Stepwise mutation of a nanobody against a DUF6970 domain-containing protein

The target is a DUF6970 domain-containing protein from Bacteroidota.

Target sequence: MLESDTTARPQWLKQRIATVLAERKRNPITRILRYTYGGQTVYYISAPCCDQYSNVFDTKGKLICQPDGGITGKGDGKCPDFDKNKTNEKLVWQDPR

Starting nanobody, numbered sequentially along the chain: QVQLVESGGGLVQAGGSLRLSCAASGRTSSIFSMGWFRQAPGKERDIVAAILIPSGRIYYADSVKGRFTISRDNAKNTVYLQMNSLKPEDTAVYYCNALVDSDDDNDLYVSWGQGTQVTVSS

Folding the sequences together gives this model.
């Protein structure tokens, strides 16, 4: 039996995109980027507004950290090296509205 | 590539109904969402409704809930927008879209139809 192709983006990510589109357009618009970080593929989703946090998820949709945003702009402090150590940046999706 | 063709727009009096159709062709197995947006003159293009494929989960803009219904013909890769109780503020160009996830790592993209005019007169 052939192994199934697993290069498709995770279903949780596509469901998140549909949810974003069902809501009023954000300012700034929602962006989703993919990176390599800590030897794994991660998805960065921009903050929905204001003092809120951006989020970095693993491929299963588990929150790893919030690298920026919040009142200080410095995120949750769990990945202070994210900007330095992220590689292989790719824009996955941007709200087209 | 995915091509989208809308139909069903037109002129209708307030309180009336229209049904829009959007047929997808091409690489339709890559579509993970289809939906409707609208753009009135001087306004931004805004969501009306969307349906996630294959789950069937549906989203509506608050302004159309209870009046509009999105549905999908699973066999034909066609989505419909039933628009009831139409109001003059529903006047807009209605665009079908498809969210496409190709097999390539970087190819989540949006395909748009050409748009169909809906005009609701008082």
């Amino acid at each position: 039996m052939l192994e199934s192709d697993t290069t498709a983006r995770p279903q949780w990510l596509k469901q998140r995109i549909a949810t974003v589109l069902a809501e009023r357009k954000r300012n700034p618009i929602t962006r989703i980027l993919r990176y390599t970080y800590g030897g794994q593929t991660v998805y960065y989703i921009s903050a929905p507004c204001c003092d809120q946090y951006s989020n970095v998820f693993d491929t299963k949709g588990k929150l790893i950290c919030q690298p920026d945003g919040g009142i200080t702009g410095k995120g949750d402090g769990k990945c202070p090296d994210f900007d330095k150590n992220k590689t292989n940046e790719k824009l996955v999706w941007q709200d087209p509205r | 590539q995915v091509q989208l063709v809308e139909s069903g727009g037109g002129l209708v009096q307030a309180g009336g109904s229209l049904r829009l159709s959007c047929a997808a062709s091409g690489r339709t197995s890559s579509i993970f969402s289809m939906g409707w947006f609208r753009q009135a003159p001087g306004k931004e293009r805004d969501i009306v409704a969307a349906i996630l494929i294959p789950s069937g989960r549906i989203y509506y803009a608050d302004s159309v809930k209870g009046r509009f219904t999105i549905s999908r013909d699973n066999a034909k890769n066609t989505v419909y927008l039933q628009m009831n109780s139409l109001k003059p503020e529903d006047t807009a160009v209605y665009y079908c879209n498809a969210l496409v996830d190709s097999d390539d790592d970087n190819d989540l993209y949006v395909s748009w139809g050409q748009g169909t005019q809906v005009t609701v007169s008082s």

All structures and binding outcomes here come from computation, not measurement.

Step 1. Modelling S102D+N106D+D107I+L108Y suggests much better binding than the starting design. All lie in CDR3. Where N106 only grazed the target, the acidic D106 forms salt bridges with target R9 and R34. I107 gains packing against target V92 and a backbone hydrogen bond to R9. Y108 keeps leucine's contacts with target R9, I17 and V92, adds L13, K14 and W93, and pairs its backbone with that of V92. Charge pairing and added packing probably both help, though no mutation is isolated. This becomes the working design.

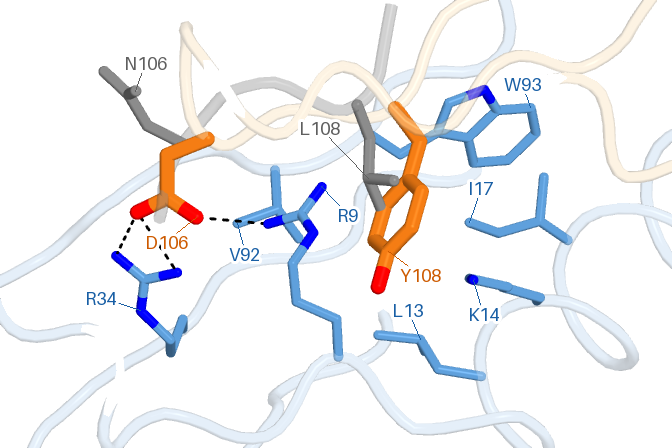
L108Y and N106D with target R9, R34, V92 and W93; old side chains are gray, new ones orange and target residues blue. Throughout, dashed lines are the polar contacts of just the one model drawn; the text counts only contacts that most of the models share.

Step 2. L99I+Y108I, in the binder's CDR3, leaves predicted binding about as it is. I99 lies against target I17, A18 and L21, as leucine does. I108 gives up target L13 and K14 but keeps the backbone bond to V92, suggesting that the aromatic ring is dispensable. The working design is unchanged.

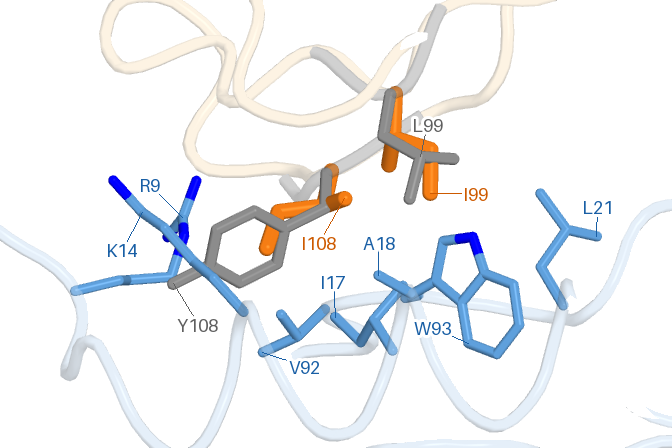
Y108I and L99I with target I17, A18, L21, V92 and W93.

Step 3. In terms of predicted binding, S29D+F32Y+I58T+D106G is a large setback. The variant cannot be placed reliably on the target. Binder S29 and I58 had no stable contact, while F32 in CDR1 rested on target K14. Glycine at 106 removes the carboxylate that paired with target R9 and R34, a plausible but unproven cause. The mutations are dropped.

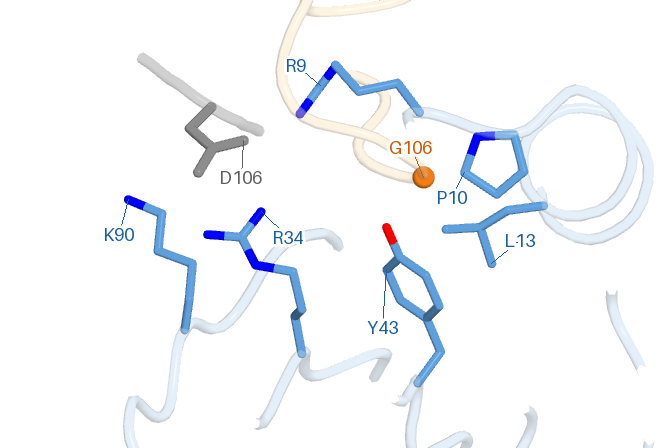
D106G, overlaid on the working design's pose, with target R9, R34 and K90.

Step 4. With Y59Q+L99V+D106W+Y108H introduced, predicted affinity falls sharply, and no dependable binding mode emerges. Tryptophan cannot supply the salt bridges of binder D106. The other mutations put smaller or more polar side chains where the binder met the target's helix from L13 to A22, which may weaken packing. None is kept.

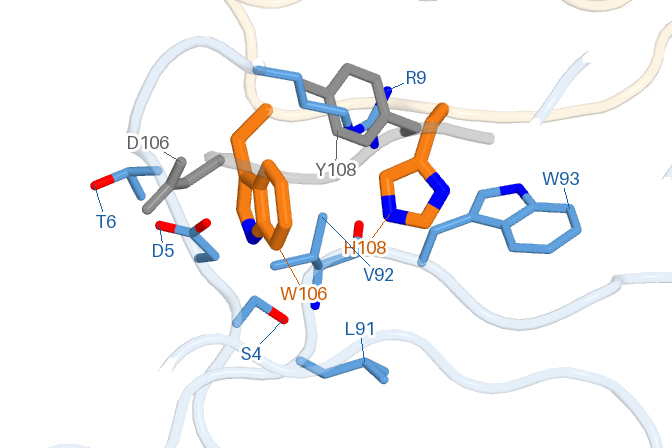
Y108H and D106W with target R9, L91, V92 and W93.

Step 5. As for D106N+I107P, this variant is predicted to bind far more loosely, with an uncertain placement. Asparagine resembles aspartate in size but lacks its charge for target R9 and R34. Proline removes a backbone NH and constrains CDR3 where I107 hydrogen-bonded to target R9 and touched V92. Either could be responsible, and both are discarded.

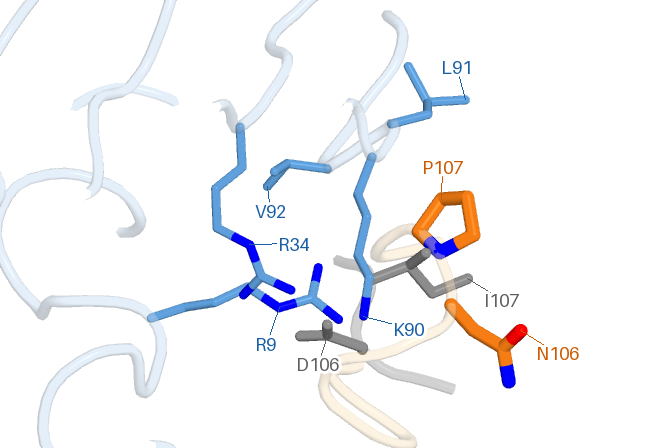
I107P and D106N with target R9, R34 and V92.

Step 6. Taken as a whole, F32L+D102S+D106T+Y108G is expected to bind much less tightly than the working design. The model settles on no clear complex. Binder D102 made little contact and F32 met target K14. Likelier costs are the charge lost at binder 106 and the side chain lost at 108, which spanned the target's helix and strand. The variant is rejected.

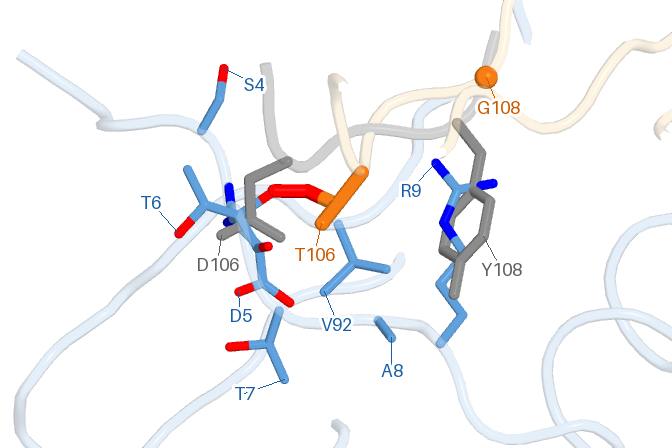
Y108G and D106T with target A8, R9 and V92.

Step 7. Modelling L52R+D106T suggests much poorer binding, without a trustworthy pose. L52 in CDR2 only brushed target Q15 and A18. Arginine adds bulk and positive charge there, while threonine at binder 106 cannot form salt bridges with target R9 and R34. The effects cannot be separated, and neither mutation is retained.

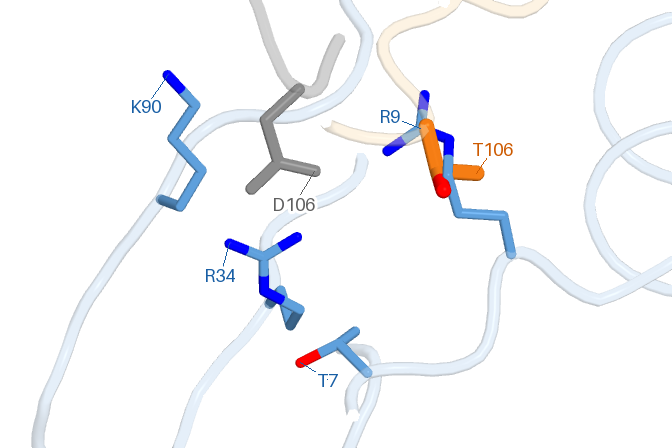
D106T, overlaid on the working design's pose, with target R9, R34 and K90.

Step 8. R57G+L99M, in CDR2 and CDR3, greatly weakens predicted binding. G57 loses only a glancing contact with target Q15, and M99 still meets target I17, A18 and L21. The contacts do not explain so large a drop, although greater flexibility at either position might contribute. The working design stands.

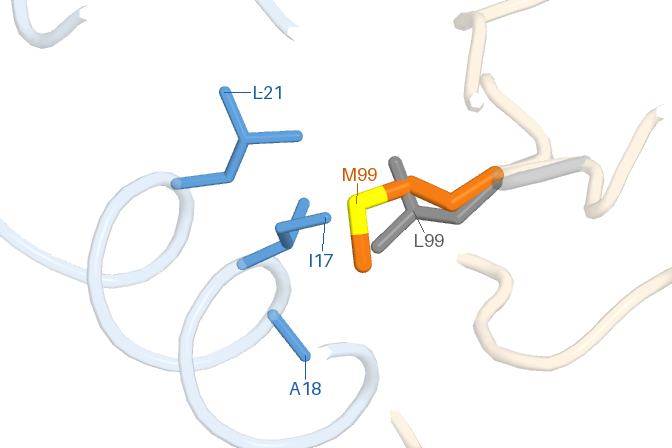
L99M with target I17, A18 and L21.

Step 9. In terms of computed binding, L99Y+D102E falls far behind the working design and has no well-defined placement. Tyrosine may be too bulky for the space binder L99 fills against target I17, A18 and L21. D102E keeps its charge at a position that scarcely reached target R9, so it seems the lesser suspect. Both are set aside.

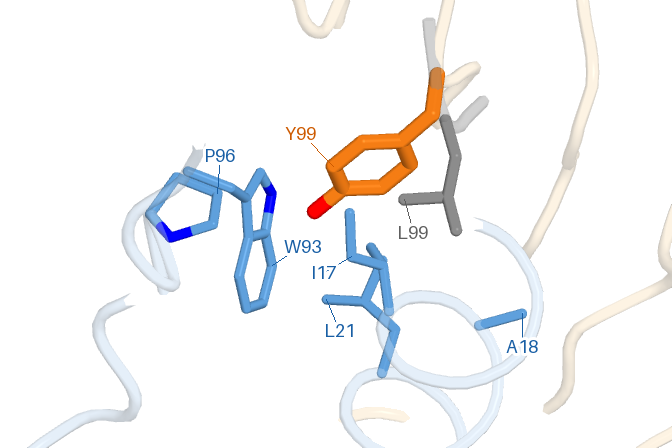
L99Y with target I17, A18, L21, W93 and P96.

Step 10. With F32L+L99I+D103T+Y108F introduced, modelled affinity drops steeply and the pose becomes unreliable. L99I was tolerated in step 2, and F108 retains an aromatic ring. Suspicion therefore falls more on losing the salt bridge from binder D103 to target R9, or the F32 ring against target K14, though the combination itself may matter. Nothing carries forward.

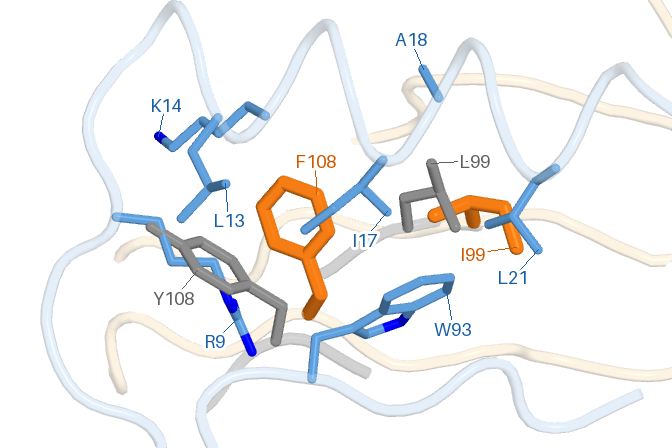
Y108F and L99I with target L13, K14, I17, L21 and W93.

Step 11. For P54E+D103E, the prediction is tighter binding. E54 in CDR2 lightly touches target Q11, where proline had no lasting contact. E103 still lies against target R9 but loses the salt bridge, and binder L52 now packs against target A18. The contacts do not clearly explain the gain; removing proline may let CDR2 settle differently. This becomes the working design.

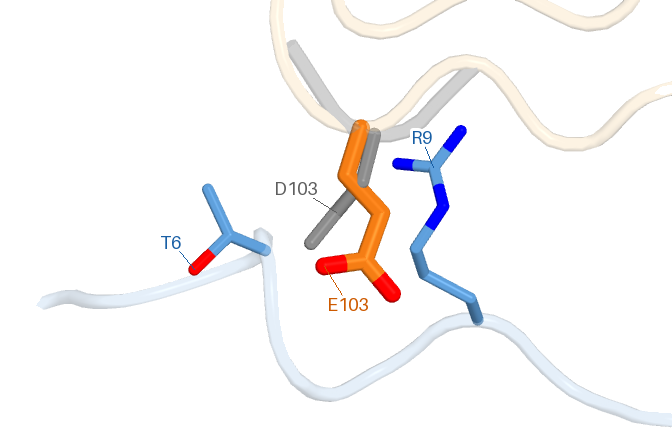
D103E with target T6 and R9.

Step 12. Taken together, S33D+L52Y is expected to bind far less tightly, and no convincing complex is obtained. Binder S33 in CDR1 skimmed target A18, and L52 rested on it. A charge or a bulky ring beside this small nonpolar residue could disturb the fit against the helix. Neither is adopted.

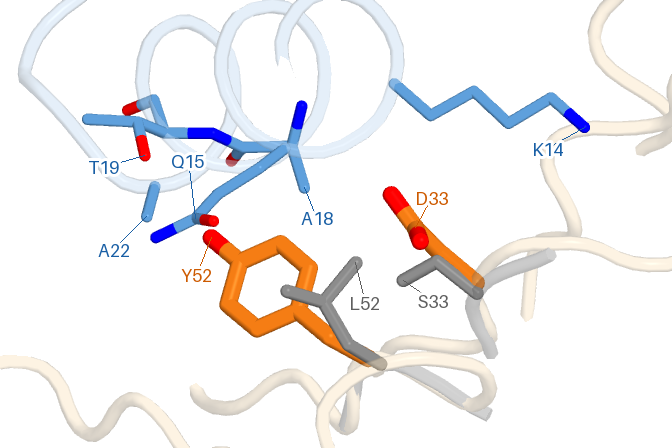
L52Y and S33D, overlaid on the working design's pose, with target Q15, A18 and A22.

Step 13. Modelling F32W+L52Q+D102L+I107L suggests much weaker binding and leaves the pose unresolved. The mutations enlarge the ring against target K14, put a polar group by target A18, and remove an acid near target R9. They also change the branching of binder residue 107, which had a backbone hydrogen bond to that arginine. No single cause stands out, and all are dropped.

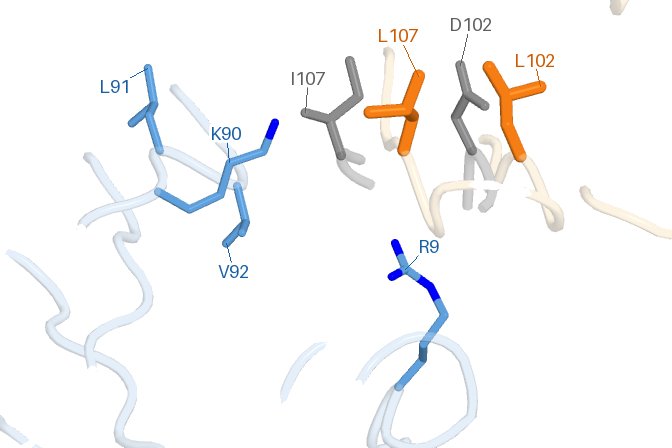
I107L and D102L, overlaid on the working design's pose, with target R9, K90 and V92.

Step 14. L52E+E54D+D105R+Y108L, across CDR2 and CDR3, strengthens predicted binding. R105 keeps the backbone hydrogen bond to target K90 despite the charge reversal. L108 stops packing against target L13 and V92 but retains the backbone bond to V92. E52 only skims the target's helix, and D54 has no stable contact. Binder F32 gains target Q15, while binder E103 and I107 lose their packing and hydrogen bond, respectively, with target R9. These changes, mostly losses, do not account for the improvement. The variant becomes the working design.

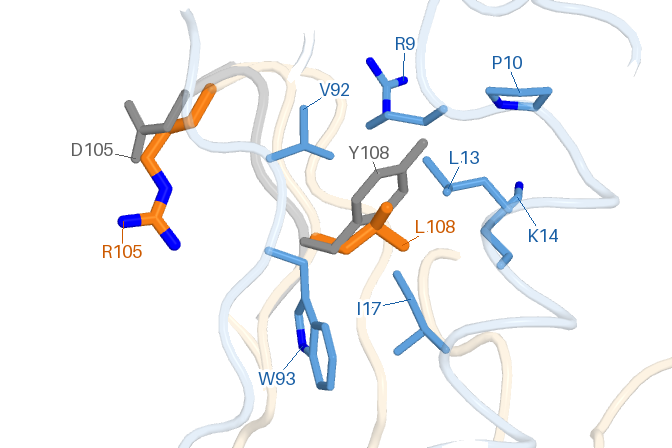
Y108L and D105R with target R9, K14, I17, V92 and W93.

Step 15. In terms of predicted binding, F32Y+I58T+D106G+L108F is a large loss, with no credible placement. It shares F32Y+I58T+D106G with step 3. Losing the salt bridges to target R9 and R34 is again a likely cause, though a hydroxyl added to binder F32, beside target K14, Q15 and A18, could also interfere. The working design stays.

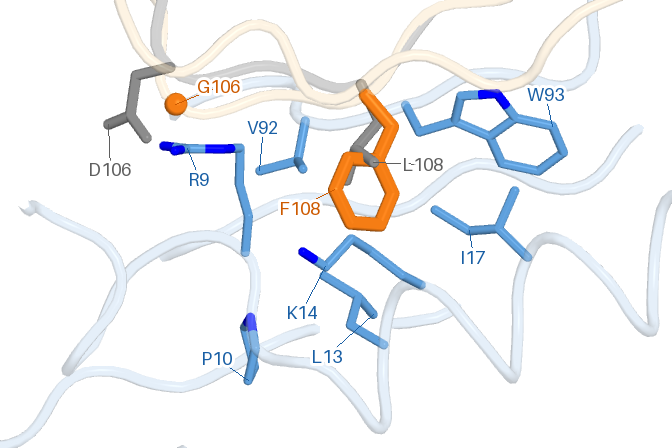
L108F and D106G, overlaid on the working design's pose, with target R9, I17 and W93.

Step 16. With F32I+Y59S+E103G+L108F introduced, predicted affinity holds roughly steady. I32 keeps target K14 but loses Q15 and A18, and S59 hardly reaches target A22, where tyrosine packed. Binder position 103 remains marginal. F108 adds target L13, while binder A50 and E52 settle against target A22 and A18, respectively. Gains and losses may cancel, and the mutations are not adopted.

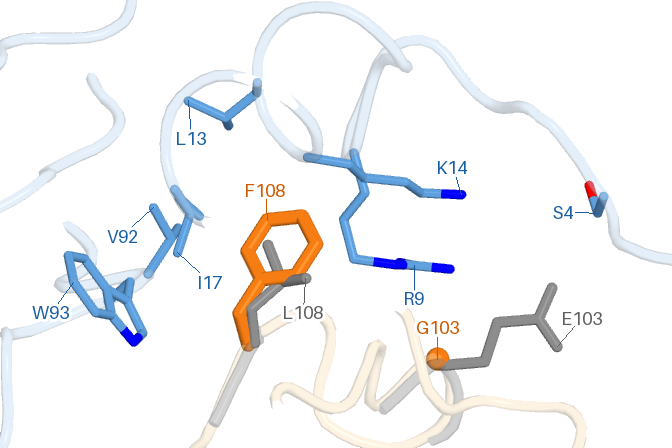
L108F and E103G with target R9, L13, K14, I17 and W93.

The best design overall comes from step 14 and is predicted to bind far better than the start, with a confidently modelled interface. Its net mutations are L52E+P54D+S102D+D103E+D105R+N106D+D107I.

Final sequence: QVQLVESGGGLVQAGGSLRLSCAASGRTSSIFSMGWFRQAPGKERDIVAAIEIDSGRIYYADSVKGRFTISRDNAKNTVYLQMNSLKPEDTAVYYCNALVDDEDRDILYVSWGQGTQVTVSS

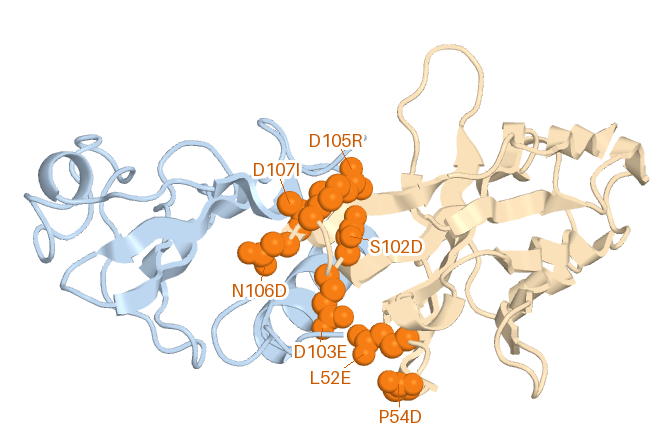
The whole final complex, with the target pale blue, the binder pale orange and side chains that differ from the start as orange spheres.

The predictions favor acidic CDR3 residues facing the target's basic ones: binder D101 against target R9 and K14, and D106 against target R9 and R34. They also favor a hydrophobic residue at binder 108, whose backbone pairs with target V92; leucine, isoleucine, phenylalanine and tyrosine each serve in some context. Leucine or isoleucine suits binder 99 against the target's helix, and I107 covers target V92. Binder F32 and Y59 add helix packing but appear replaceable. In the framework, which is never varied, F37, I47 and W112 supply nonpolar contacts, and E44 pairs with target K25.

The predictions disfavor replacing binder D106, putting glycine or histidine at 108 or proline at 107, and using valine, methionine or tyrosine at 99. Each of these appears only alongside other mutations, so the individual penalties remain inferences.